A helical minibinder against Caenorhabditis elegans EPAC-1

A leucine sits among acidic residues on a helix of Rap guanine nucleotide exchange factor 1 (epac-1) from Caenorhabditis elegans, offering a nonpolar side chain in charged surroundings. This is the site addressed by a series of variants of a 105-residue minibinder.

Target sequence: CGYSVMAGKAEKILEYVLETRIDALGDDISELDVFVEDFILTHDAFMPDNTVCNFLKSYYFRTPYRATRDSITDSCTEEVRCKRRVVQFVYVWCSLLRVNFFLNPVTNSFVEELFCHVIDDRKRLGGMEDILTRIGSIR

Starting binder sequence: DPELWELFKLWRKAHQYLGMGQPDRALDVLEEALSIDPDSAYVWMFMGNVYRKKGRLEKAAEHFEEAVELAPDDELFLRFLARVYEELGRKEEAEKLYRRARELN

Here is the predicted structure of the unmutated complex.
Amino acid sequence: CGYSVMAGKAEKILEYVLETRIDALGDDISELDVFVEDFILTHDAFMPDNTVCNFLKSYYFRTPYRATRDSITDSCTEEVRCKRRVVQFVYVWCSLLRVNFFLNPVTNSFVEELFCHVIDDRKRLGGMEDILTRIGSIR
Amino acid sequence: DPELWELFKLWRKAHQYLGMGQPDRALDVLEEALSIDPDSAYVWMFMGNVYRKKGRLEKAAEHFEEAVELAPDDELFLRFLARVYEELGRKEEAEKLYRRARELN
């Protein structure tokens, strides 16, 4: 079947999207990236929505190792960066699919879940305000 | 709302055909969607993206132009059209559209 592609390969493609393509957009959400667009338009054949959402949730909660000495108040940690990448990807995903994103119960409920996670994380992490604004604009 | 659900099902079918490398079948399904709602700017935009993936940039522009005509203040549609104009070498037209998109923010 079309799902004989290894789950690890699909996850590596999405990871590449998050770390390279989404990260390269930075704060300019209005820029287009053909690789991200093509992934969003075609992924259902090899990575169903629930699998995409599960990977995004896993990535959202990553706590990459930090070797530098710093205080919690001094920096946007790599942890916050992972969260920003996920929320940014979801924003682009929603922007491309419009009503179809919200009519899909899998992606619709994922946005609600993600919003709650951002709310919770804002209580303990600095640098979450732009992320909260972005996820709130999706809702 | 029944019309929205029918269009959603057609979109998902087209979405799957694109992922399977069958863009012509995706276009057939999107033509069916247009027969249901010929004024859906979203369907025109989706067809434009399918044509762009096929490398048919002139066709992509035609469909993005229809999407922009139906929804002239949609920032994303303006940027899609602008990008395809750039790819076609129509840089002045692209810049006008990018400017319009920026003004909407």

Every structure and outcome here reflects a computed picture of the interface, and none is an experimental measurement. In the starting complex the leucine, target L41, meets binder H15, F46 and N49, while target D38, E37, D49 and R98 form salt bridges with the binder. Each step makes one or two substitutions in the binder and is compared with the baseline, the best design up to that point.

The first step, N49S in helix 3, is predicted to be strongly deleterious. Binder N49 rests against target L41, whereas the serine variant has no reliably placed complex. Serine is polar like asparagine but shorter, so it may leave the leucine poorly covered.

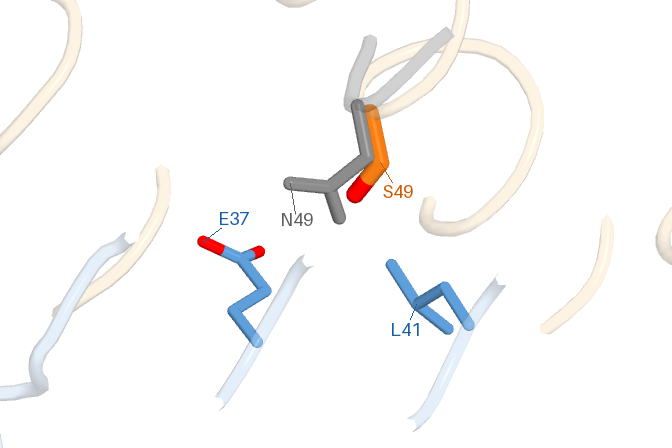
N49S beside target E37 and L41, with the old side chain in gray, the new one in orange and target residues in blue. The close-ups each come from a single predicted structure, whose polar contacts are dashed; the text follows the consensus of the predictions, so the two can differ.

With F80M in helix 5, predicted binding is greatly reduced. The binder's phenylalanine lies against target L32, E37 and L96, and with methionine the docking becomes uncertain. A flexible chain, though still hydrophobic, probably cannot fill this space as a broad, rigid ring does.

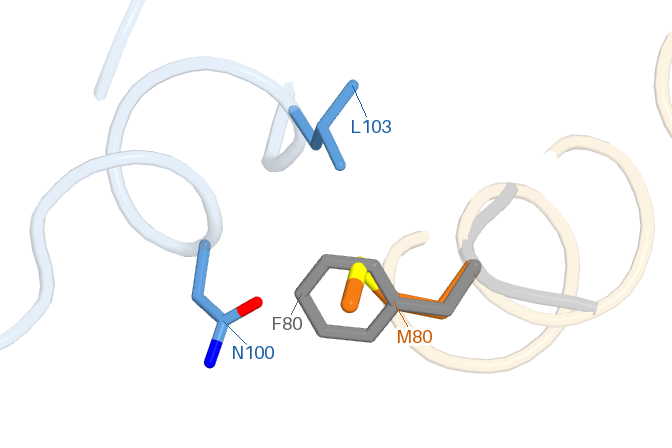
F80M with target N100 and L103, the previous binder overlaid on the new pose.

R12H in helix 1 is heavily disfavored by the calculation. Binder R12 forms a salt bridge with target D49, and no dependable contacts can be assigned to its replacement. Histidine is shorter and mostly uncharged, which plausibly makes it a poor partner for this acidic region. The starting design remains the baseline.

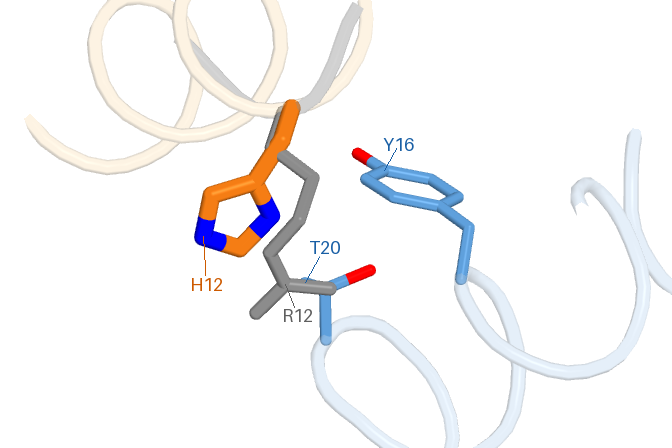
R12H with target Y16 and T20, the previous binder overlaid on the new pose.

The M45W variant, altered in helix 3, is predicted to bind far better. Methionine only grazes target L96, while tryptophan packs against both L96 and L41. The large indole appears to fill the space between leucines from separate target helices, outweighing the loss of contact between binder F80 and target L32. M45W enters the baseline.

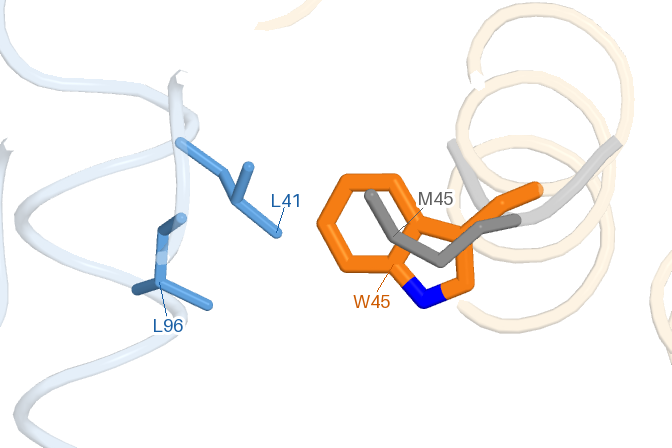
M45W with target L41 and L96.

The pair L4W/F46I sharply reduces predicted binding and is set aside. In the baseline, binder L4 in helix 1 touches target V99 and L103, and binder F46 in helix 3 covers target L41. The variant has no well-defined binding mode. Tryptophan might crowd the first patch, or isoleucine might fall short of the second, but the two effects cannot be separated.

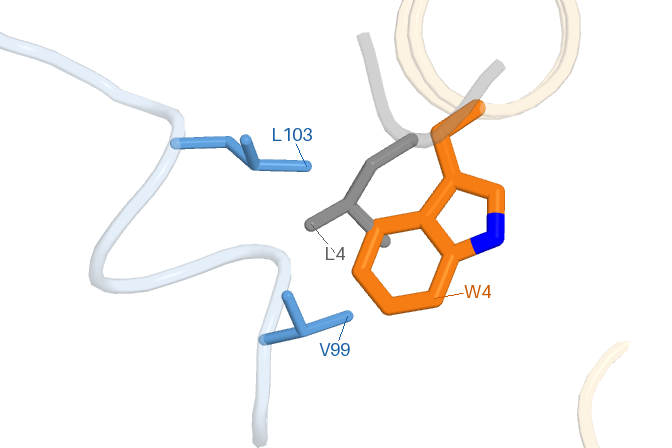
L4W with target V99 and L103.

D74W, in a binder loop, is predicted to be highly deleterious. The aspartate pairs with target R98, and the tryptophan variant cannot be positioned with confidence. Removing the arginine's countercharge and adding a bulky ring could both contribute. D74 is retained.

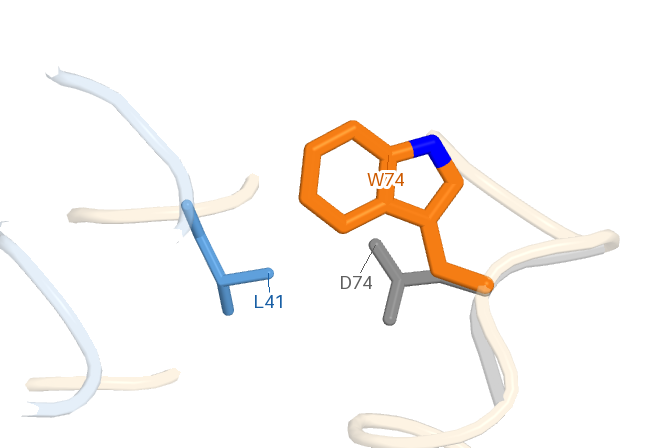
D74W with target L41, the previous binder overlaid on the new pose.

For R52A/R79Q, predicted binding is much worse, and the baseline stands. Binder R52 in helix 3, paired with target D38 at the start, by now only brushes V34. Binder R79 in helix 5 lies against target S30 and hydrogen bonds to the backbone of S30 and L32. Its closer involvement makes R79 the likelier source of the loss, but the variant gives no trustworthy structure and neither substitution is tested alone.

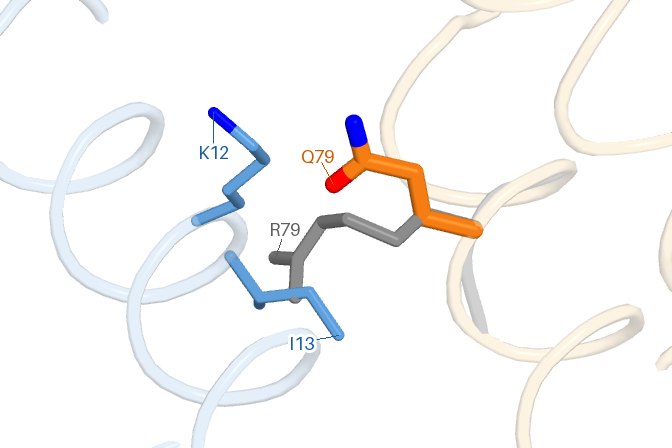
R79Q with target K12 and I13, the previous binder overlaid on the new pose.

F77Y/R79K, both in helix 5, is favored by the calculation. Binder Y77, like the phenylalanine, makes only glancing contact with target R98. K79 keeps the hydrogen bond to the target S30 backbone, adds one to its side chain, and packs against L32 instead of bonding to its backbone. Binder F80 and R83 also gain contact with L32, while W45 loses its contact with target L41. A closer fit around this target loop may explain the gain, which belongs to the pair as a whole. Both substitutions are carried forward.

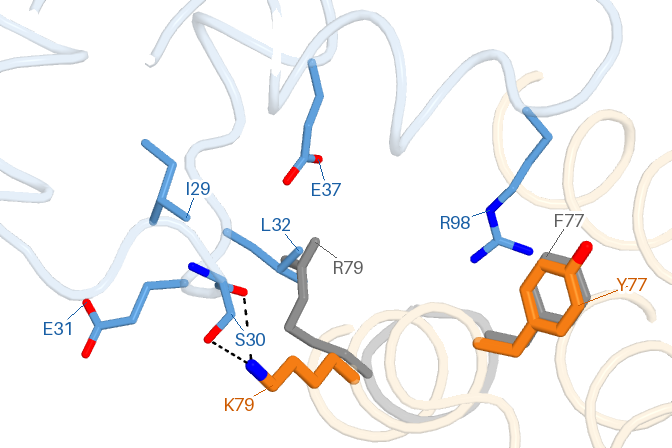
F77Y/R79K with target I29 through L32, E37 and R98.

N49D is strongly disfavored by the calculation. Where binder N49 lies against target L41, aspartate yields no settled arrangement. The two side chains are nearly the same size, so charge is the likely difficulty: a carboxylate would sit against a leucine and near target E37. Together with N49S, this suggests a need for both the reach and the neutrality of asparagine, which stays.

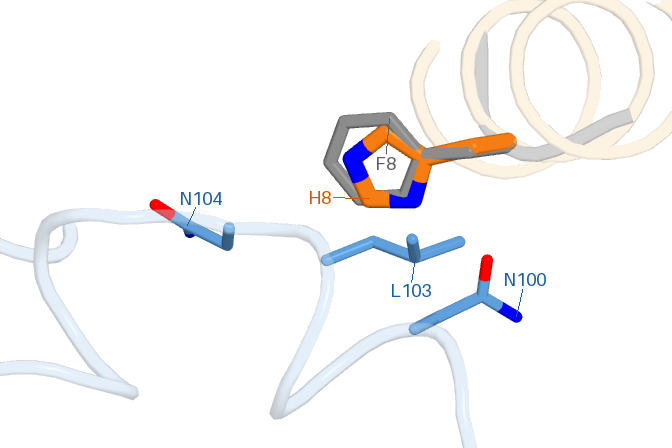
N49D with target E37 and L41.

F8H in helix 1 is predicted to be roughly neutral. Binder F8 packs against target N100, L103 and N104. Histidine keeps N100 and L103 and adds a hydrogen bond to N100, while binder W5 comes to touch L103. In exchange, binder R12 loses its salt bridge to target D49, and binder H15 and Q16 lose hydrogen bonds to the target's I40 backbone and D44, respectively. Gains and losses seem to cancel, and the baseline keeps F8.

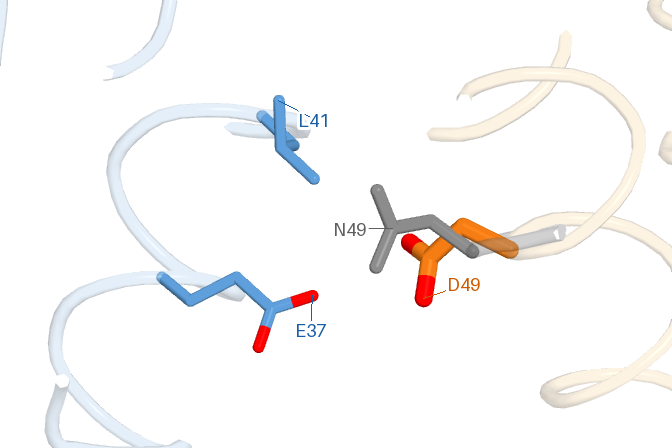
F8H with target N100, L103 and N104.

F8M leaves predicted binding essentially unchanged and is not adopted. Of the ring's partners, methionine retains only target L103. Nearby, binder W11 shifts from target L97 to V99, and binder R12 adds a salt bridge to D44. Binder H15 gains a hydrogen bond to target N100 while giving up the I40 backbone and D44. These adjustments may offset the reduced packing at position 8.

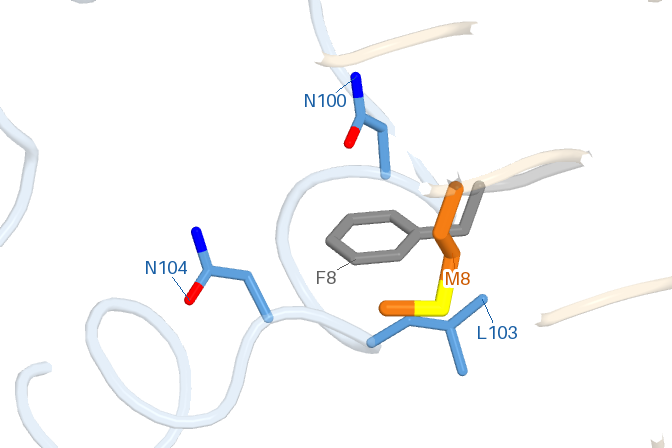
F8M with target N100, L103 and N104.

With F8Y, predicted binding is improved, and the variant becomes the baseline. Tyrosine packs against target L103 and N104 but no longer N100. Binder W11, R12 and H15 change partners just as they do with methionine, so those shifts alone cannot account for the gain. Combining them with an aromatic ring that still reaches N104 may be what helps, although the contacts show no specific role for the hydroxyl.

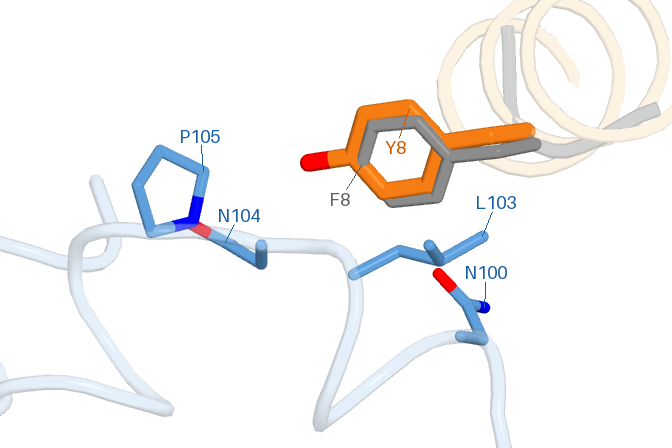
F8Y with target N100, L103, N104 and P105.

The Q16F variant, altered in helix 1, is predicted to bind about as well as the baseline. Glutamine lies against target D44 and hydrogen bonds to its backbone and side chain, whereas phenylalanine rests on A45. Binder M20 also reaches A45, and binder L76 moves from target L96 to S95. Nonpolar contact apparently replaces the hydrogen bonds at little net cost or benefit, and Q16 is kept.

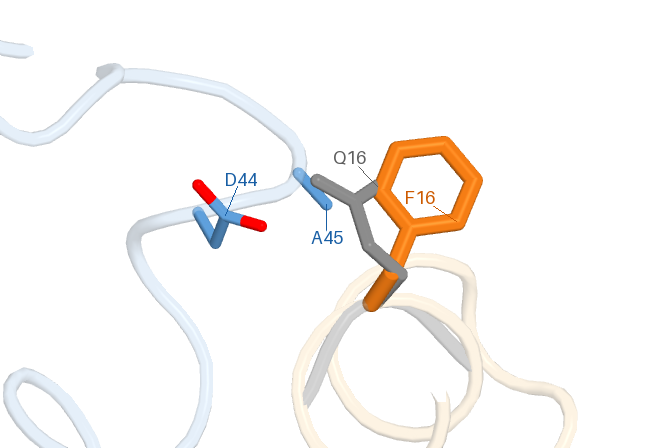
Q16F with target D44 and A45.

R83A in helix 5 is predicted to be deleterious, though less so than the other disfavored substitutions. The arginine runs along target L32 and V34 and forms a salt bridge with E37, while alanine makes no lasting contact. Elsewhere, binder W11 returns from target V99 to L97, binder R12 loses D44, and binder H15 trades its hydrogen bond to the L41 backbone for one to the I40 backbone and contact with D44. The loss of both packing and charge pairing at position 83 is the simplest explanation, and R83 remains.

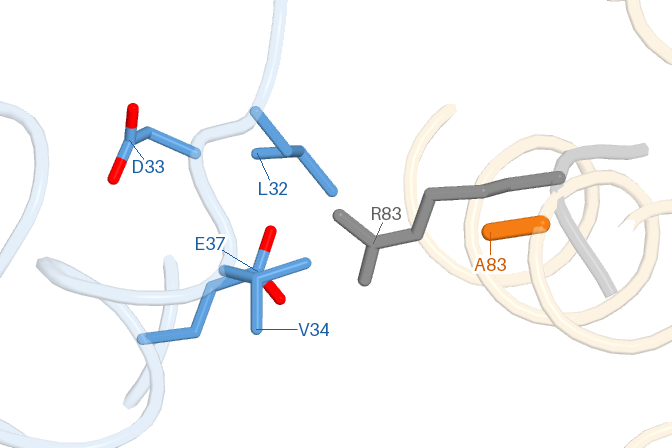
R83A with target L32, D33, V34 and E37.

The best design of the series carries F8Y/M45W/F77Y/R79K. Its interface is modelled with confidence, and it is predicted to bind far better than the start.

Final binder sequence: DPELWELYKLWRKAHQYLGMGQPDRALDVLEEALSIDPDSAYVWWFMGNVYRKKGRLEKAAEHFEEAVELAPDDELYLKFLARVYEELGRKEEAEKLYRRARELN

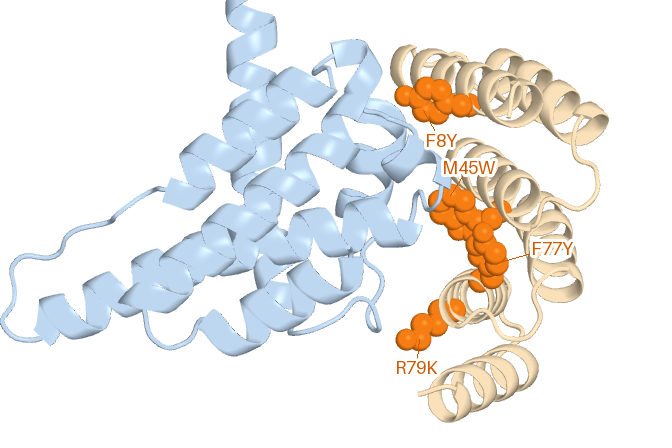
The whole final complex, with the target in pale blue, the binder in pale orange and the side chains that differ from the start as orange spheres.

Against this target, the predictions favor large aromatic side chains over the leucines L32, L41 and L96. Binder W45, which touches both L41 and L96 in the final complex, gives the largest gain, and F80 is much preferred to methionine. Binder H15, F46 and N49 complete the cover of L41, with a neutral amide favored at position 49. Around this center the calculation favors complementary charges: binder R12 for target D44 and D49, D74 for R98, and R83 for E37. Lysine at position 79, tested only alongside Y77, suits the target loop at S30.

Other positions are more forgiving. Position 8, facing target L103, accepts histidine or methionine but does best with tyrosine, and position 16 takes either glutamine or phenylalanine. The predictions argue against serine or a negative charge at position 49, against removing the charged side chains at 12, 74 and 83, and against the combinations L4W/F46I and R52A/R79Q.